The target is an antitoxin SocA-like Panacea domain-containing protein from Actinoplanes.

Target sequence: MTTTANSVIKAIESRRPDQTGTRLNLLLFLCQGHFLAGTGAPLFAEPIYATPAGVHIDADPDEPAADMNNRQLGFVGYTLHRYADMTDADLLSLVQVSSAWQLAARAEDDPRIEWAWLTDWFRRPAERHGKPTAEETADFAARRKARTGG

Starting minibinder sequence: SALERFRRNANEAVRDFEEAVARRLQQAIQEIKDVIEEYLEDLANGEDPEEAAKLAKHDLLDVYYDLFKDVNIYENDLETDIQILREQLRRAQ

Backbone model:
Amino acid sequence: MTTTANSVIKAIESRRPDQTGTRLNLLLFLCQGHFLAGTGAPLFAEPIYATPAGVHIDADPDEPAADMNNRQLGFVGYTLHRYADMTDADLLSLVQVSSAWQLAARAEDDPRIEWAWLTDWFRRPAERHGKPTAEETADFAARRKARTGG
Amino acid sequence: SALERFRRNANEAVRDFEEAVARRLQQAIQEIKDVIEEYLEDLANGEDPEEAAKLAKHDLLDVYYDLFKDVNIYENDLETDIQILREQLRRAQ
Repeated sequence: MTTTANSVIKAIESRRPDQTGTRLNLLLFLCQGHFLAGTGAPLFAEPIYATPAGVHIDADPDEPAADMNNRQLGFVGYTLHRYADMTDADLLSLVQVSSAWQLAARAEDDPRIEWAWLTDWFRRPAERHGKPTAEETADFAARRKARTGG
Repeated sequence: SALERFRRNANEAVRDFEEAVARRLQQAIQEIKDVIEEYLEDLANGEDPEEAAKLAKHDLLDVYYDLFKDVNIYENDLETDIQILREQLRRAQ
């Protein structure tokens, strides 16, 4: 089940009230990307648009925040742990260097960032730490292919 | 039968998921031990205790969140496998 962008914002504000303004949209981009990469589904359904200042998401601040489950909140916590102490400039650069942002930013009329682009970007090897060995990963992949290839 | 193949393959997928989580957890436990050993070495080398503790706390949170992300990937892989196996069963019936 997806939640709403406003619910994610409220979860961020509850945990780090110093995270305000335009950096909230940058954190939403990062959180959505990691959630898609980890779970295969979007955290929130509101589209993300690439803008010269970063990204834009139409969250309704007056909408009541929904309860979020532990998985959703875990990704909020991960995002804050990793990114909340970065400068605004570093956050912006991190978002704009992504292929997901760059592909959307090239569009003339609809700079919507596709979920597939976020998924691909955030599943890169550079985004994985403490992972199984290459041999273990290959062994699991081979066993998955064997059982689903019938 | 197609149902027998589905049950066998689904059971294997669940077992592989359980093994992946167990192996990843063993790695996380070792990573935690490594962070603690590094912290103790920093203290033995005369590093500022407050800075050593701050670094160790950050490193432990890294271990936790990396484990969290990997388990979510394993869960998604299992769900995908089961969906594929259900479709194979549906087509065989």

All structures and binding effects described here are computer predictions, not measurements.

## Mutant 1

What does E19D do in the binder's first helix?

Result: The modelled interface is essentially unchanged, so the starting design remains the parent. E19 forms a salt bridge with target R143, which the shorter D19 does not maintain. That bridge seems dispensable, perhaps because binder D16 also pairs with R143.

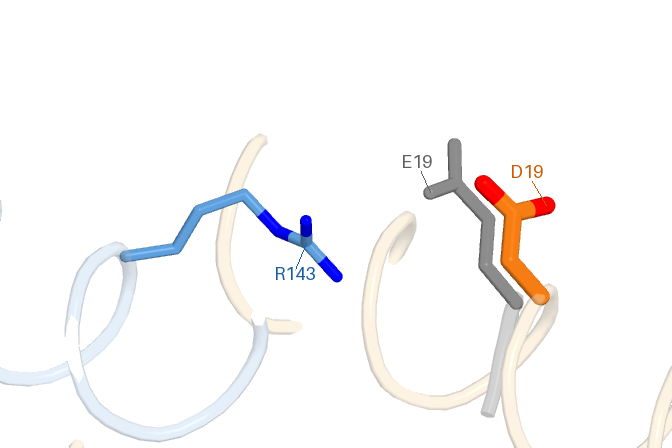
E19D beside target R143, with the old side chain gray, the new one orange and target residues blue. Here and below, any dashes link polar atoms that lie close in one sampled model; the text goes by what most predictions agree on, which may be fewer bonds.

## Mutant 2

How does E75R + D77E fare in the second helix?

Result: The modelled interface deteriorates sharply, with no reliable placement of the binder. In the parent, E75 pairs with target R71 and D77 with target R144. Reversing the charge at 75 could cause repulsion, while lengthening 77 could misalign its acid. Either may be responsible.

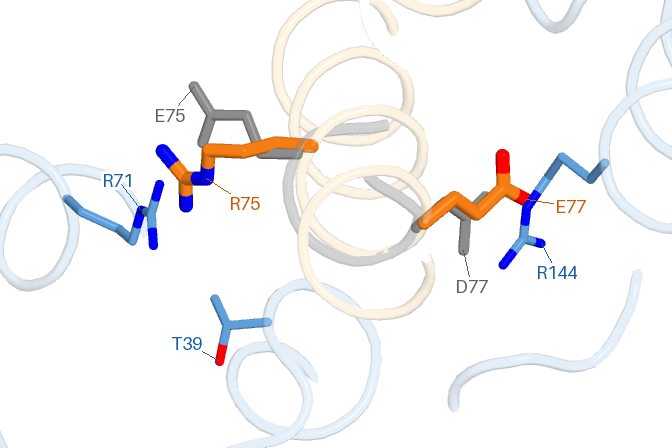
E75R + D77E overlaid on the parent's pose, with target T39, R71 and R144.

## Mutant 3

What happens when I84E replaces a hydrophobic side chain with an acid?

Result: The modelled interface holds level, and the swap is not kept. I84 rests against target T148. E84 finds no lasting partner, and binder D81 also loses touch with T148, suggesting that this packing matters little.

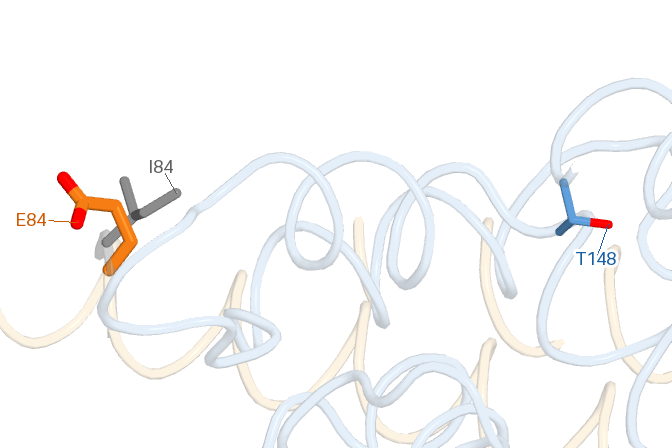
I84E next to target T148.

## Mutant 4

What comes of I73V + D77M?

Result: A steep deterioration of the modelled interface leaves no dependable pose. Binder I73 hydrogen-bonds to target G38 backbone to backbone, which valine could in principle do too. Methionine, however, cannot reproduce D77's salt bridge to target R144. Lost charge is a plausible cause, though neither swap is tested alone.

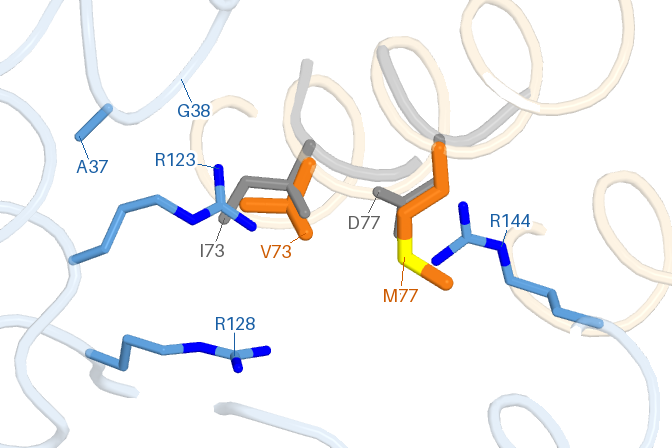
I73V + D77M placed on the parent's pose, with target A37, G38, R123, R128 and R144.

## Mutant 5

How does the binder respond to I73T + E75A?

Result: The modelled interface deteriorates severely, and the binder's position becomes uncertain. Threonine puts a smaller, polar side chain near target G38, while alanine removes the acid facing target R71. Both replacements of E75 give up that charge pair, but each comes with a second swap.

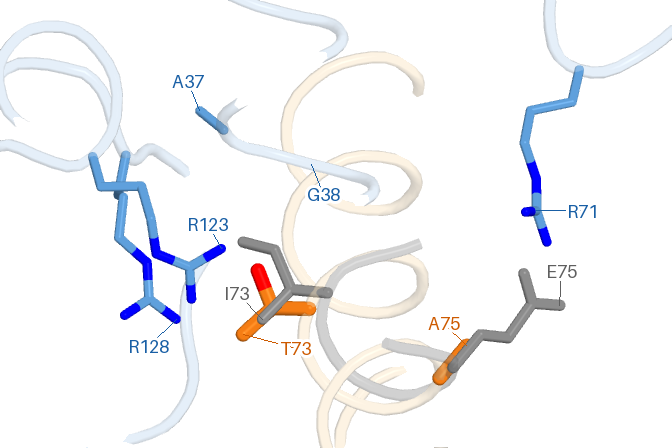
I73T + E75A superimposed on the parent's pose, with target A37, G38, R71, R123 and R128.

## Mutant 6

What if D66F + F68V adds one aromatic ring and removes another?

Result: The modelled interface deteriorates, and no convincing pose emerges. Binder D66 lies against target H129, while F68 covers target R71, G74 and F75. Valine probably fills that patch less well, and a ring at 66 may crowd H129.

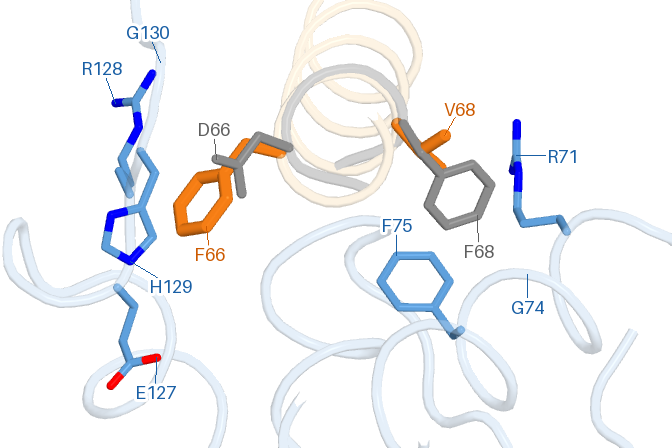
D66F + F68V on the parent's pose, with target R71, G74, F75 and E127 through G130.

## Mutant 7

What is the effect of N9L in the first helix?

Result: The modelled interface improves, making this mutant the parent. Both N9 and L9 touch target R147. Leucine may better suit the arginine's hydrocarbon stem, and it generally favors helices more than asparagine does. Elsewhere, binder E31 gains a salt bridge to target K131 while R24 leaves target G130, so the benefit need not be local.

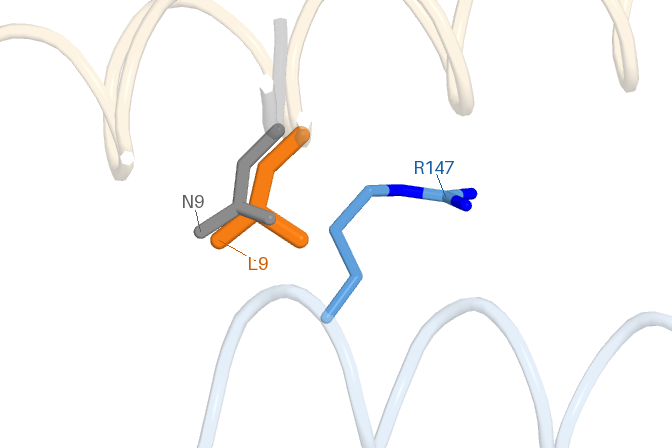
N9L alongside target R147.

## Mutant 8

Does H58R + E79K, which adds positive charge, make a difference?

Result: There is little change in the modelled interface, and the N9L parent stays. Binder H58 sits against target H81, whereas R58 only grazes it. Position 79 has no consistent target contact with either charge. Both sites appear tolerant.

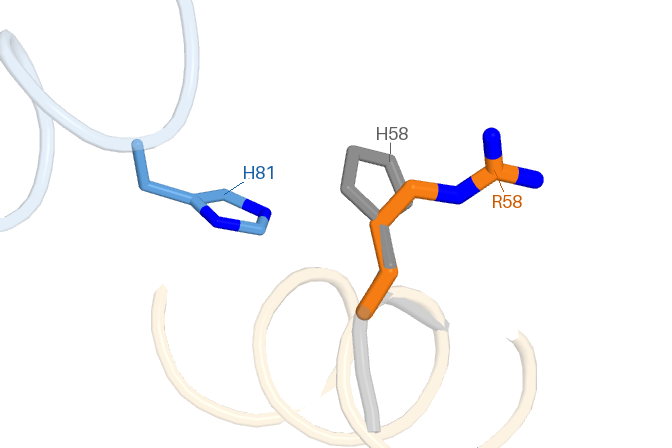
H58R near target H81.

## Mutant 9

What follows when D66N turns an acid into an amide?

Result: The modelled interface deteriorates drastically, with no trustworthy pose. D66's contact with target H129 does not explain so large an effect from a swap of similar size. One possibility is that its charge offsets nearby binder K69, which lies close to the target's positive R82.

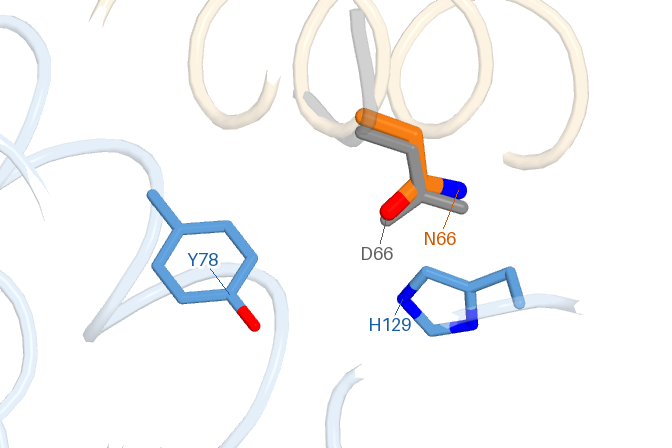
D66N overlaid on the parent's pose, with target Y78 and H129.

## Mutant 10

Where does E12Y + Y74L lead?

Result: The modelled interface deteriorates and the binder shifts. E12 only brushes target R147, as Y74 does target P132, and neither replacement holds a contact. Binder L9 and A13 leave R147, and D16 loses its bridge to target R143. The cost may come from this displacement of the first helix.

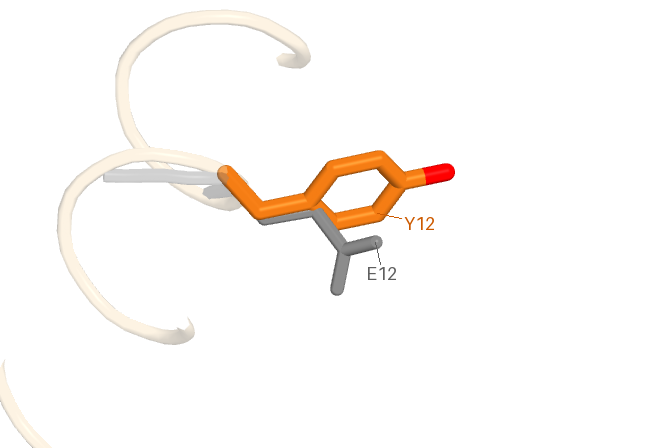
E12Y, with the parent binder superimposed on the mutant's pose.

## Mutant 11

How does L9W + E31A turn out?

Result: The modelled interface suffers a major deterioration, and the binder has no well-defined placement. Tryptophan may be too bulky for L9's spot against target R147, while alanine cannot keep E31's salt bridge to target K131. Their effects cannot be separated here.

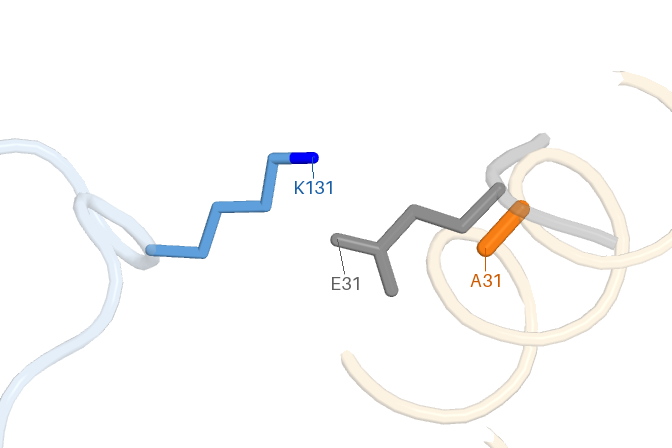
E31A mapped onto the parent's pose, with target K131.

## Mutant 12

What does D66N + K69H do?

Result: The modelled interface improves greatly, and both swaps join N9L in the new parent. N66 still touches target H129. Binder K69 hydrogen-bonds to target H34 and Y78 and pairs with E127, but sits near the like charge of R82. H69 keeps a hydrogen bond to H34 and nestles against H34, Y78 and H129. Binder R24 and Q27 now meet target G130, while E31 lets go of K131.

A largely neutral ring probably fits this aromatic pocket while relieving repulsion, which could make the acid at 66 unnecessary. Comparison with D66N alone shows that K69H makes the difference when N66 is present. Whether N66 itself helps is unknown.

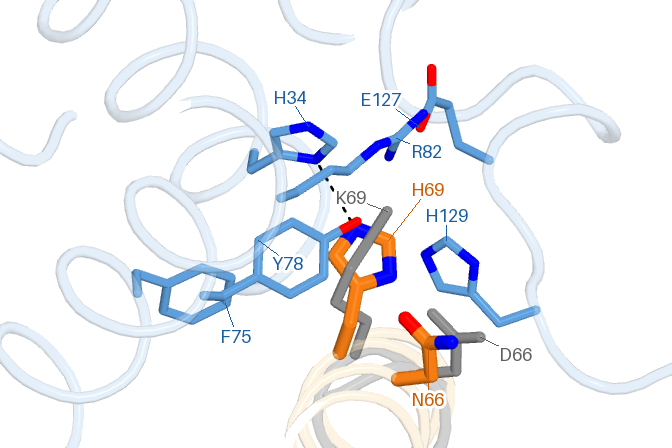
D66N + K69H among target H34, F75, Y78, R82, E127 and H129.

## Mutant 13

What happens when Y65R trades a ring for a positive charge?

Result: The modelled interface deteriorates dramatically, leaving no credible pose. Binder Y65 lies across target G77, Y78 and H81, where glycine leaves room for a flat ring. Arginine likely loses that fit and may be repelled by target R82.

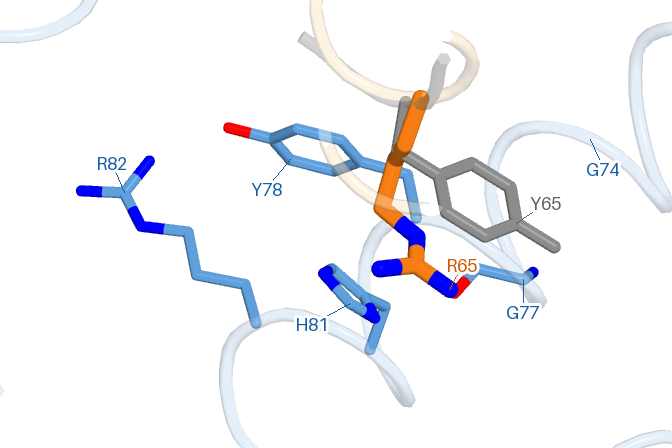
Y65R laid over the parent's pose, with target G74, G77, Y78, H81 and R82.

## Mutant 14

What about Q88R, near the end of the second helix?

Result: The modelled interface stays about the same, and the parent is retained. Binder Q88 hydrogen-bonds to the backbone of target T148. R88 reaches the backbones of both R147 and T148, but binder L85 loses contact with R147. The gains and losses may cancel.

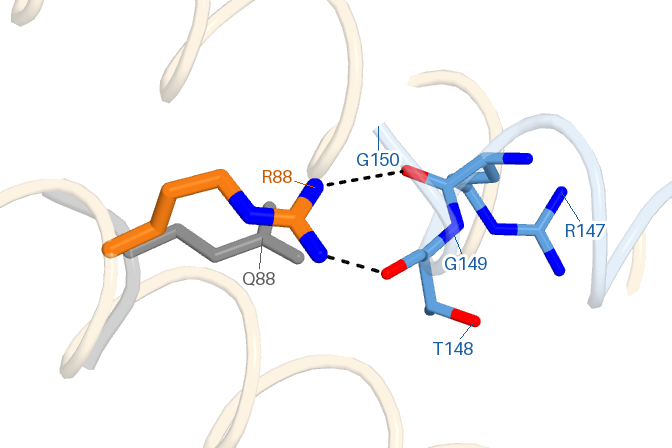
Q88R beside target R147, T148, G149 and G150.

## Mutant 15

How do the larger rings of E12W + H69Y fare?

Result: The modelled interface deteriorates. In this parent, binder E12 bridges to target R147, and W12 exchanges that for packing against A146 and R147. Y69 hydrogen-bonds to target H34 and touches F75 and Y78, but loses H129. Binder R24 and Q27 also leave target G130. Weaker contact with this loop may contribute, though neither swap can be singled out.

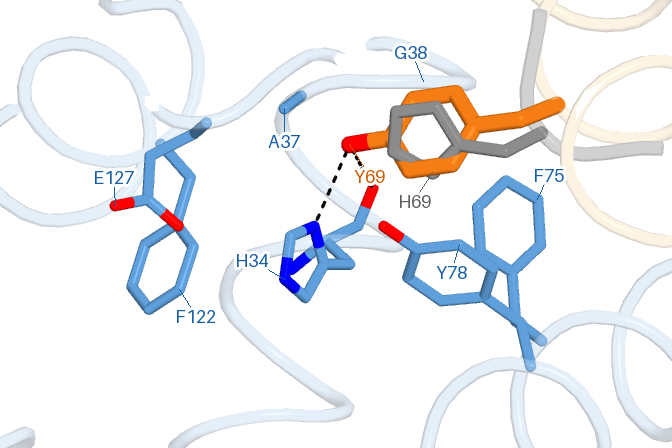
H69Y with target H34, A37, G38, F75, Y78, F122 and E127.

## Mutant 16

Does shortening an acid with E12D matter?

Result: The modelled interface shows no clear change, so the parent stands. D12 scarcely reaches target R147, yet losing E12's salt bridge costs little. Lost charge pairing at 12 therefore seems unlikely to explain the previous mutant.

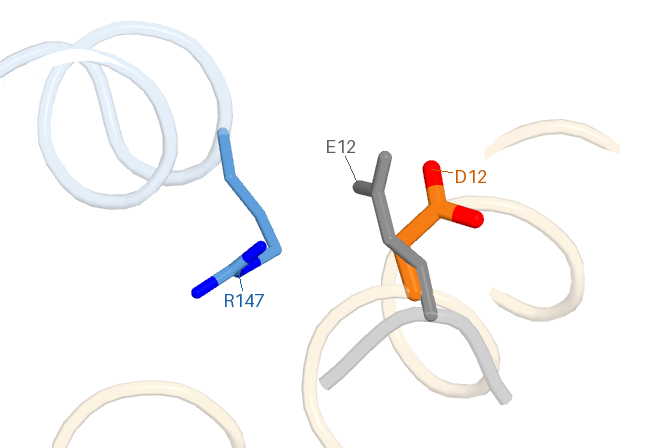
E12D near target R147.

## Mutant 17

What is the outcome of N72Y + D81E?

Result: The modelled interface deteriorates substantially, and the swaps are dropped. Y72 touches target G38, R71 and F75 but lacks N72's hydrogen bond to R71, and binder E75 loses its bridge to that arginine. D81 pairs with target R144 and R147, whereas E81 touches both but bridges only to R147. The larger side chains appear to sacrifice well-placed polar interactions.

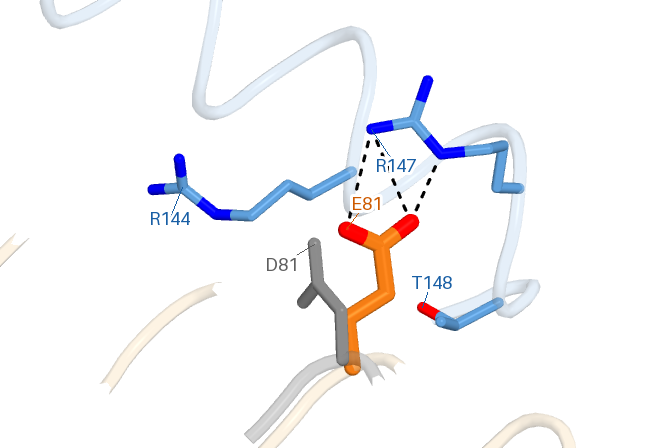
D81E with target R144, R147 and T148.

## What the target wants

The best design is mutant 12, carrying N9L + D66N + K69H. Its modelled interface is confidently placed and greatly improved over the start.

Final sequence: SALERFRRLANEAVRDFEEAVARRLQQAIQEIKDVIEEYLEDLANGEDPEEAAKLAKHDLLDVYYNLFHDVNIYENDLETDIQILREQLRRAQ

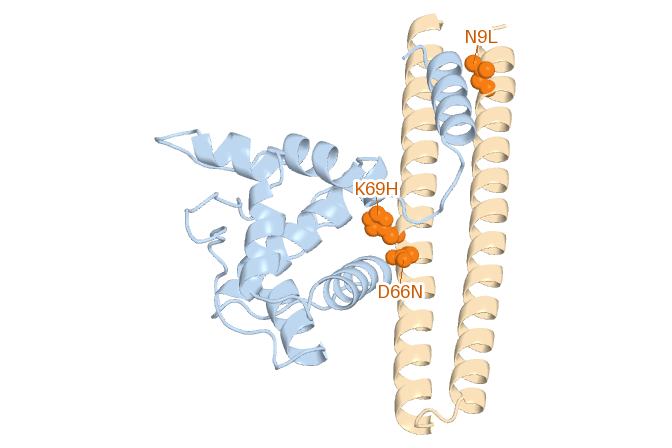
The whole final complex, with the target pale blue, the binder pale orange and side chains that differ from the start as orange spheres.

The predictions favor rings at the center of the binder's second helix: Y65 over target G77, Y78 and H81, F68 over G74 and F75, and H69 among H34, Y78 and H129. The best-supported partner for N66 is histidine at 69, rather than lysine. In the first helix, a medium-sized hydrophobic residue, L9, suits target R147.

Around this center, the models favor acids facing the target's arginines. Binder E75 meets R71, helped by N72's hydrogen bond, while D77 meets R123 and R144, D81 meets R144 and R147, and D16 meets R143 and R147. Support for these is less direct, since D16 is never swapped and the others change only in double mutants.

Binder positions 19, 58, 79, 84 and 88 tolerate the swaps tried, and 12 accepts either acid. The predictions argue against arginine at 65 and against neutralizing 66 while K69 remains. More tentatively, they discourage removing the acids at 75 and 77, shrinking 68 or 73, lengthening 81, and introducing large aromatics at 9, 12, 66, 69 or 72.